Nanobody mutants against bacterial 2-amino-4-hydroxy-6-hydroxymethyldihydropteridine pyrophosphokinase

Target sequence: MNKVYIAVGSNLGNREHYLHQALERLQGRAGIRLLQKSSVYETEPVGGPPQGKYLNAVWKIETSLRPKPLLELLLSVERGLGRKRGESNAPRTIDLDLLAYGDEIVEEDGLTIPHPRLAEREFVLRPLAEISPAWRHPGLHKTACQLLEQWLEHPSKS

Starting nanobody (the binder, numbered sequentially along the chain): DVQLQESGGGSVQAGGSLTLSCTASGLIKKILFEGWYRQAPGKERELIATIFSDGGTNYKDSVQGRFIITRDNTGDNTKSTVTLQMNRLKPEDTAVYYCNTVDAKTAPETWGQGTRVTVSS

Predicted complex (target, then binder):
Amino acid sequence: MNKVYIAVGSNLGNREHYLHQALERLQGRAGIRLLQKSSVYETEPVGGPPQGKYLNAVWKIETSLRPKPLLELLLSVERGLGRKRGESNAPRTIDLDLLAYGDEIVEEDGLTIPHPRLAEREFVLRPLAEISPAWRHPGLHKTACQLLEQWLEHPSKS
Amino acid sequence: DVQLQESGGGSVQAGGSLTLSCTASGLIKKILFEGWYRQAPGKERELIATIFSDGGTNYKDSVQGRFIITRDNTGDNTKSTVTLQMNRLKPEDTAVYYCNTVDAKTAPETWGQGTRVTVSS
Repeated sequence: MNKVYIAVGSNLGNREHYLHQALERLQGRAGIRLLQKSSVYETEPVGGPPQGKYLNAVWKIETSLRPKPLLELLLSVERGLGRKRGESNAPRTIDLDLLAYGDEIVEEDGLTIPHPRLAEREFVLRPLAEISPAWRHPGLHKTACQLLEQWLEHPSKS
Repeated sequence: DVQLQESGGGSVQAGGSLTLSCTASGLIKKILFEGWYRQAPGKERELIATIFSDGGTNYKDSVQGRFIITRDNTGDNTKSTVTLQMNRLKPEDTAVYYCNTVDAKTAPETWGQGTRVTVSS
């Protein structure tokens, strides 16, 4: 079983409901166990048309699924909750991003682990540092706390 | 190295208010965030309010809009005071309240005795 971090977000409709439904659908899959949830953070949308604020969190799970099957499951849950892909940064019922998969570094078509923008995103770094301050990024060789500290020293970044 | 002391607890009727304080003393390192936790009888300790070094805050849903976390950084690096203003208290807020700090290199090993809050209906 591998320890995995998933970023979750919603800024359309009943945002808390979508977070809850996404988690229920993941936990209903054999071979997935929730280890920890961060607090829920409300954040401003990045780019795109005028839209409502996001609710964001990070979930730590344990899974027997390999990276690609796990990504496919995440995409399936998004579709099942009404996510439509269209214009860039448009409002979404649900976002599920694969942040990290154990200490693996993966770079394949459609799959990059750890997530390439993890260290640039406040709405990922705050909840990640909350639940796993000592987690170490295998490519950057910095902990979640160090990455958040670095981000906070330059607060205009996104 | 860092010692935490919580204060301000007590008994209050539902709808009332209390202000808790957390004073960190000793060699204060680069603190990344500070949090208030609570533990009700028979339950696990839960994080309810966080304040980050940049002043950003976050709250658990059950206290959002009723509790306010603030930090006084007017002193030197030997003391830090974080307060939790608790308004519109409910019986379910009854718990022992603890504070904690996190930095990039160390975390406090010690949870103090906490401060008890009792809210009667």

All structures and binding outcomes here were predicted by computation, and none was measured.

When D103T was introduced into the starting binder, the predicted complex was about as tight as before. This CDR3 position only grazed target C145 as either aspartate or threonine. Elsewhere, binder V102 gained contact with C145, while binder K30 lost its salt bridge to target E149 and binder L32 left target L148. The starting design remained the parent.

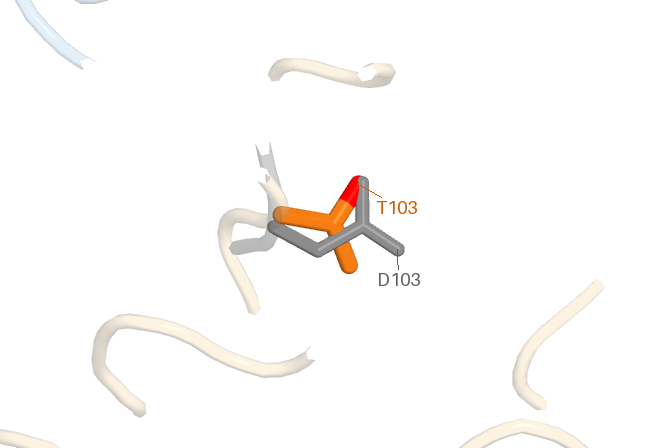
D103T, with the old side chain in gray and the new one in orange; target residues, blue in these close-ups, are too distant to be drawn here. In every panel, a dashed line is a polar contact in that particular model; the description keeps to bonds found in a majority of the models.

The binder bearing F52L/S53Y/N58L/Y59L, all in CDR2, was predicted to underperform the parent. Binder F52 had rested against target Y41, R126 and L148, whereas leucine reached only Y41. N58L gave up a hydrogen bond to the target's V40 backbone, and Y59L lost a faint touch on V40. The new Y53 hydrogen-bonded to target E122 and lay against R126, L148 and L152, but this apparently did not make up for the losses. No single mutation could be blamed, and the set was dropped.

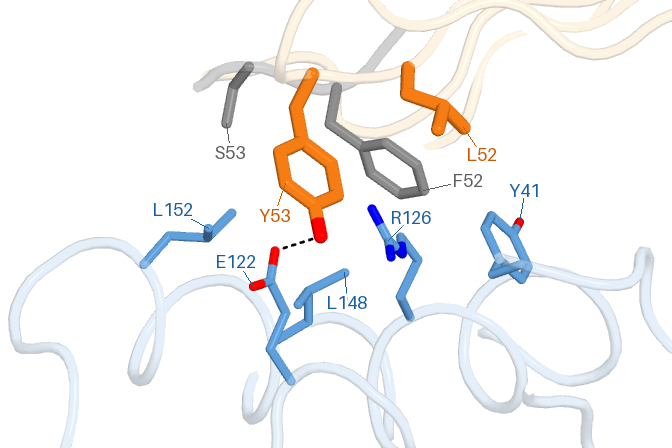
S53Y and F52L with target Y41, E122, R126, L148 and L152.

By the model's reckoning, the G56L mutant was a stronger binder than the parent. The CDR2 glycine had made no lasting contact, while leucine settled against target R126, a helix residue already engaged by binder F52 and D54. Arginine has a hydrocarbon stem beneath its charged tip, and covering more of it probably explained the gain. This mutant became the parent.

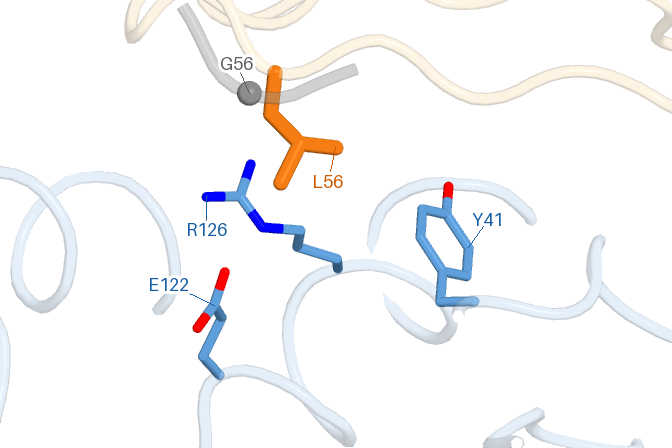
G56L with target Y41, E122 and R126.

For predicted binding to the target, L32M was harmful. The CDR1 leucine sat against the target helix carrying C145, L148 and E149. Methionine kept those contacts and also reached L152, so the contacts alone did not explain the decline. Holding a more flexible side chain in place may have carried a cost. Leucine was kept.

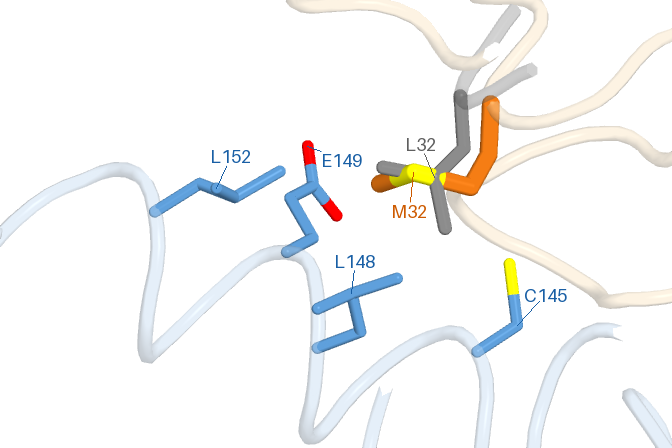
L32M with target C145, L148, E149 and L152.

The L32I mutant was set against the parent, and its computed binding was indistinguishable. Isoleucine stayed on target C145 and E149 but traded L148 for Q146. Together with the methionine result, this suggested that a compact, branched hydrophobic side chain mattered more here than the exact neighbors it touched. The parent was unchanged.

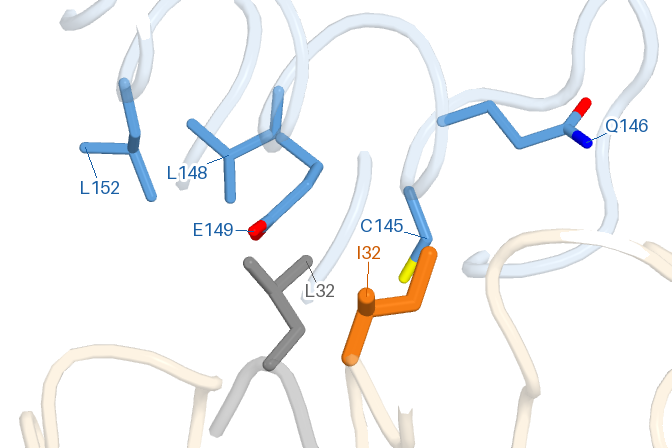
L32I with target C145, Q146, L148, E149 and L152.

What F33E/L56S/K105V/E109N did, basically, was reduce predicted binding sharply. The binder adopted a different pose. Its F33 had lain on target A129, whereas the glutamate ended up against G13, N14 and Y18, hydrogen-bonding to Y18 and the N14 backbone. L56S lost the contact with target R126. In CDR3, K105V lost a backbone hydrogen bond to target Q146 and E109N lost contact with P133, the new residues only brushing K84 and L12, respectively. Removing hydrophobic side chains from both CDR1 and CDR2 plausibly undid the original pose, though the effects could not be separated. None was kept.

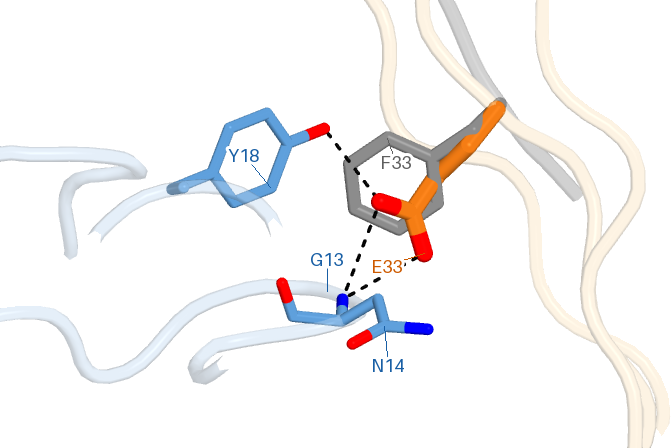
F33E with target G13, N14 and Y18, with the old binder laid onto the new pose.

When S53K was introduced, the modelled complex became tighter. The CDR2 serine had hardly reached target L152, while the longer, positively charged lysine formed a salt bridge with E149 on the same helix. Pairing with that acidic side chain was the likely source of the improvement. The new parent carried S53K/G56L.

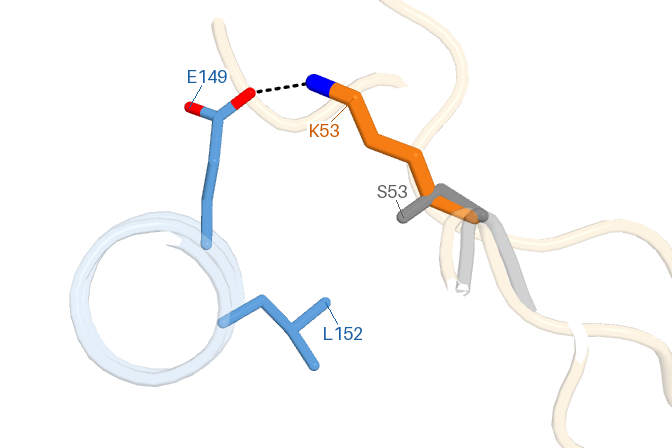
S53K with target E149 and L152.

The binder bearing L32I/F52V/D54P/A107K fell far short of the parent in the prediction. The model could not place it on the target with confidence, so no new contacts could be assigned. In the parent, binder L32 and F52 had both touched target L148, with F52 also covering Y41 and R126. Binder D54 had formed a salt bridge with R126, and A107 in CDR3 had rested on target P133 and A134. Since L32I had been tolerated alone on an earlier parent, suspicion fell on the other mutations. The set was discarded.

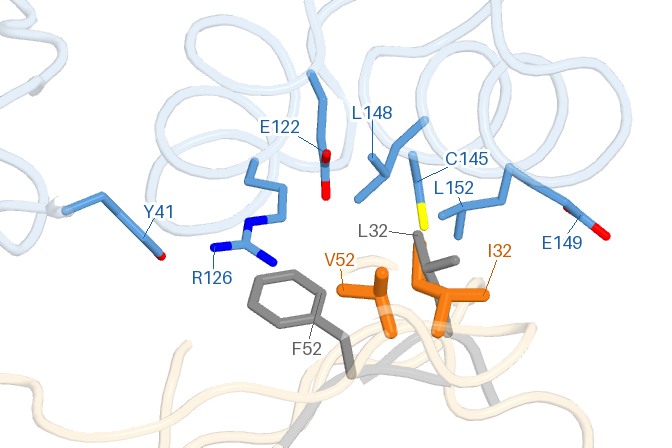
L32I and F52V with target Y41, E122, R126, C145, L148, E149 and L152.

By the model's reckoning, the K105R mutant was about as good a binder as the parent. Lysine and arginine at this CDR3 position each made only glancing contact with target Q146. Swapping one long, positive side chain for another at the edge of the interface apparently changed little, and the parent stayed as it was.

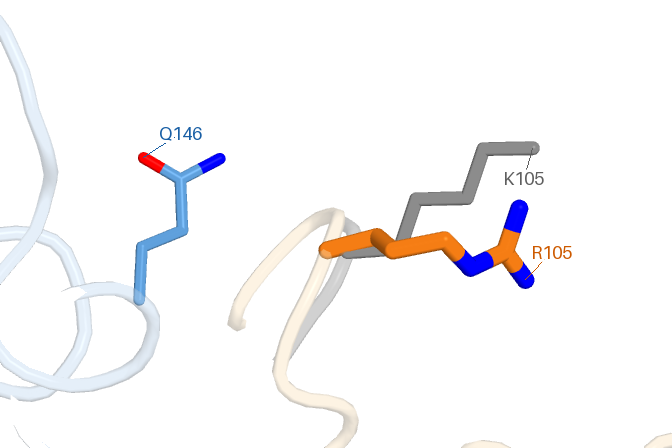
K105R with target Q146.

For predicted binding, I28V/E34S/K105R/E109Q was beneficial. The CDR1 positions 28 and 34 had no stable contact with the target before or after, and R105 lost the lysine's faint touch on target Q146. Binder E109 had only skimmed target P133, whereas glutamine sat against that loop residue. The mutant also shed negative charge at 34 and 109, which may have suited a site containing target E122, E130 and E149. K105R had been neutral alone, but the gain could not be assigned to any one mutation. All four were carried into the new parent.

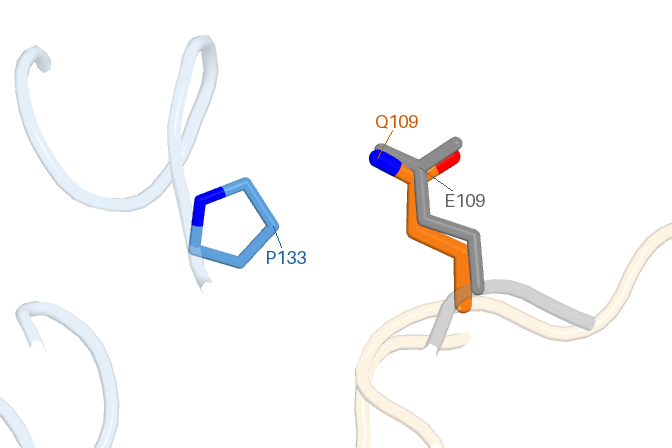
E109Q with target P133.

The K30R mutant was compared with this parent, and its predicted binding was essentially the same. Binder K30 in CDR1 had formed a salt bridge with target E149 in the starting design, but by now it scarcely touched that residue, and arginine made no consistent contact. With binder K53 paired to E149, position 30 seemed to contribute little. Lysine was retained.

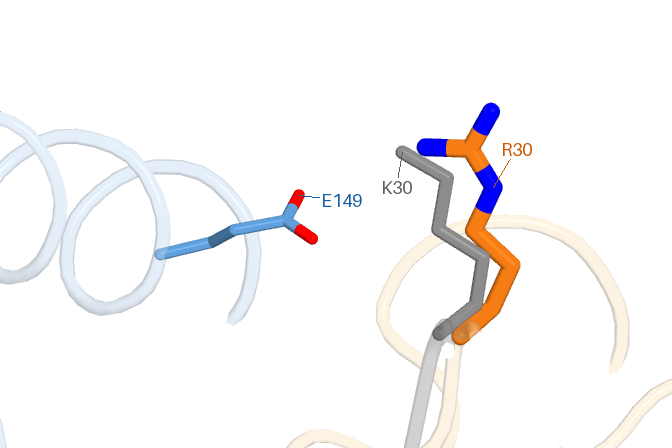
K30R with target E149.

What F52L did on its own was greatly reduce predicted binding. The phenylalanine had spanned target Y41, R126 and L148, linking a strand to helical parts of the site. With leucine the binder took up another pose, in which position 52 only brushed target A129, E130 and P133. A smaller hydrophobic side chain seemed unable to stand in for the broad, flat ring, consistent with the earlier combinations containing F52L or F52V. F52 was kept.

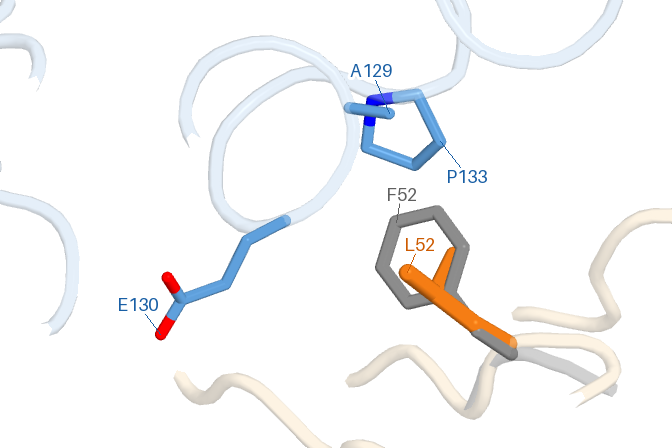
F52L with target A129, E130 and P133, with the old binder laid onto the new pose.

When K53Q/D54N/V102F/P108L was introduced, the predicted complex was much weaker. The neutral amides in CDR2 gave up the salt bridges from binder K53 to target E149 and from binder D54 to target R126. Q53 merely grazed E149 and L152, while N54 stayed against L152 and hydrogen-bonded to its backbone. In CDR3, F102 added target P133 to the valine's contact with C145, and position 108 stayed clear of the target. The pose shifted, moving binder L32 off target C145 and binder F33 from A129 and E130 onto R126. The lost charge pairs were a plausible cause, although the bulkier F102 could also have contributed. The parent was retained.

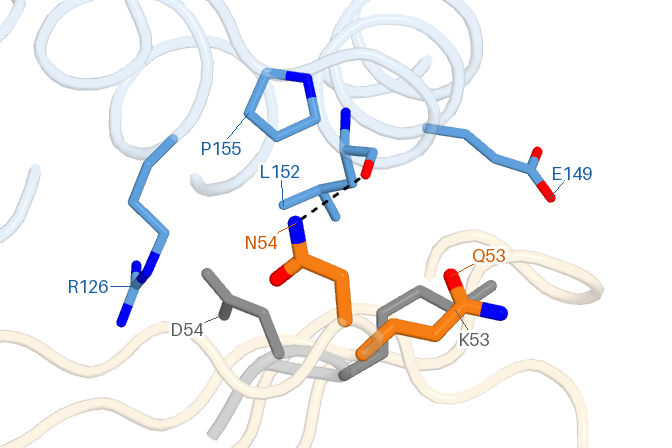
D54N and K53Q with target R126, E149, L152 and P155.

The binder bearing N58M underperformed the parent in the model. The CDR2 asparagine had hydrogen-bonded to the backbone of target V40 while resting on Y41. Methionine kept Y41 and added S39, but lost the hydrogen bond, which the extra nonpolar contact apparently could not replace. It was not carried forward.

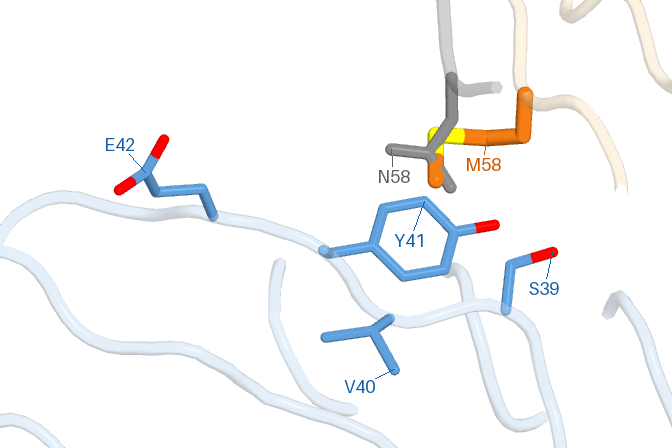
N58M with target S39, V40, Y41 and E42.

By the model's reckoning, the F33V mutant was a far weaker binder than the parent. The CDR1 phenylalanine had lain across target A129 and E130, where the small alanine presumably left room for a ring against the helix. Valine made no lasting contact, probably because it was too short, and a new contact between binder V102 and target P133 did not compensate. F33 stayed.

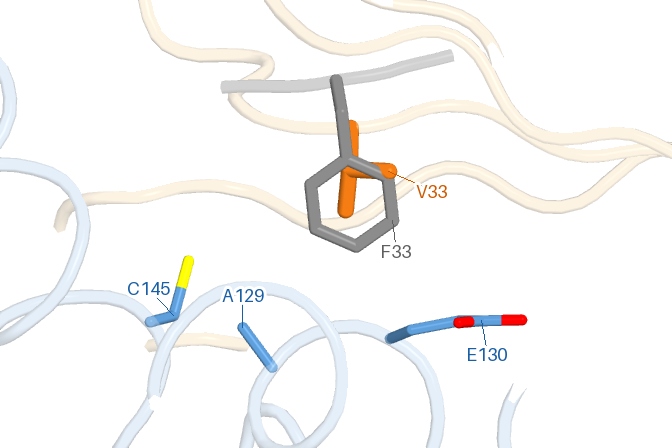
F33V with target A129, E130 and C145.

For modelled binding, N58F was harmful. The ring rested on target S39 but lost both the asparagine's hydrogen bond to the V40 backbone and its contact with Y41. As with methionine, a larger nonpolar side chain seemed a poor exchange for a well-placed polar one, and the parent was unchanged.

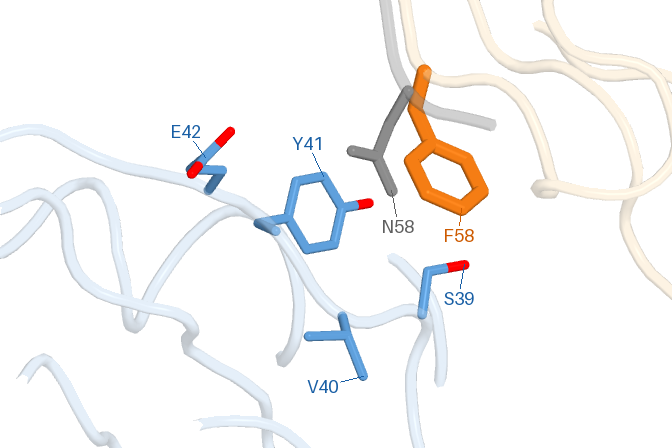
N58F with target S39, V40, Y41 and E42.

The N58D mutant was set against the parent, and its predicted binding was far inferior. Aspartate, almost the same size as asparagine, still touched target Y41 but made no hydrogen bond to V40. Elsewhere, binder V102 replaced Q109 on target P133. The asparagine probably donated its bond to a backbone carbonyl, which a charged aspartate cannot do. An unpaired negative charge against this acidic target site may explain why it fared worse than methionine or phenylalanine. N58 was kept.

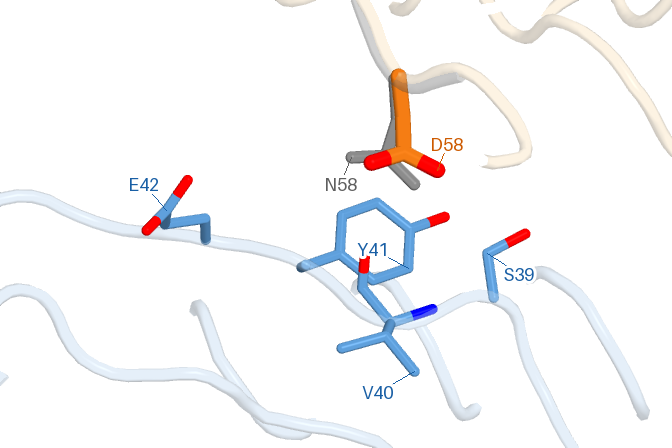
N58D with target S39, V40, Y41 and E42.

What D54I did was severely reduce predicted binding, leaving the model without a reliable placement for the binder. The CDR2 aspartate had formed a salt bridge with target R126 and rested on L152, despite lying near the like charge of E122. The salt bridge probably outweighed that repulsion, though a branched isoleucine might also have disturbed the loop's shape. This agreed with the combinations containing D54P or D54N, and the mutation was dropped.

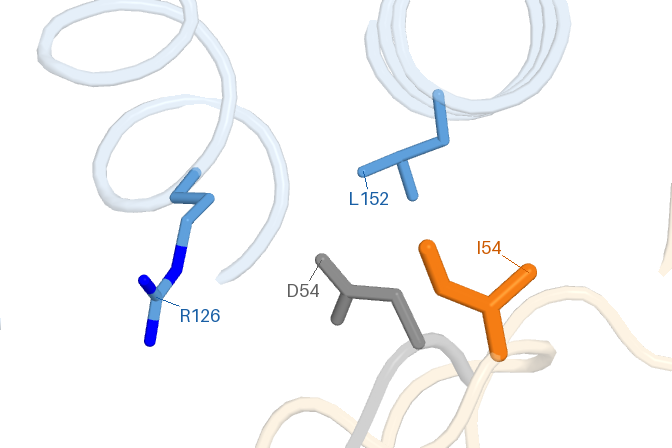
D54I with target R126 and L152.

The best design overall was I28V/E34S/S53K/G56L/K105R/E109Q, which had a confidently modelled interface and was predicted to bind far better than the starting nanobody.

Final sequence: DVQLQESGGGSVQAGGSLTLSCTASGLVKKILFSGWYRQAPGKERELIATIFKDGLTNYKDSVQGRFIITRDNTGDNTKSTVTLQMNRLKPEDTAVYYCNTVDARTAPQTWGQGTRVTVSS

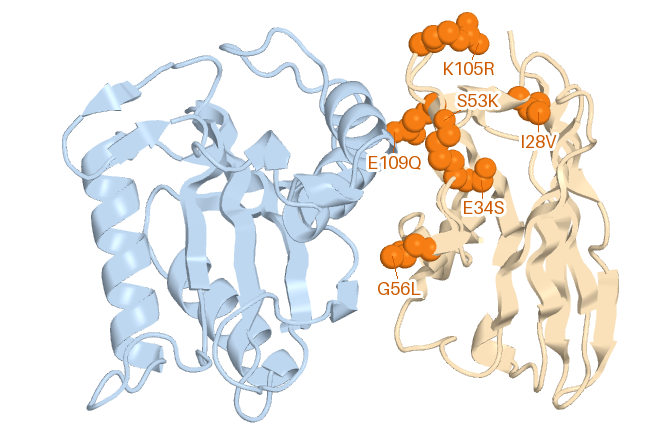
The whole final complex, with the target in pale blue, the binder in pale orange and the side chains that differ from the start as orange spheres.

Taken together, the predictions favored an interface carried mainly by CDR1 and CDR2. It called for aromatic rings at binder position 52, across target Y41, R126 and L148, and at 33, over target A129 and E130. Leucine or isoleucine suited position 32 against the target's C145 helix, and leucine at 56 added useful cover on target R126. The preferred polar contacts were specific: lysine at 53 for target E149, aspartate at 54 for target R126, and asparagine at 58 for the target's V40 backbone. Removing negative charge at binder 34 and 109 accompanied a gain, but only within a combination, and the conservative swaps tried at 30, 103 and 105 made little difference.

The predictions argued against shrinking either ring, putting methionine at 32, removing the charge at 54, or replacing the amide at 58 with a hydrophobic or, especially, an acidic side chain. They favored keeping those anchors and building from nearby small residues, as at 53 and 56, to reach target side chains with matching chemistry.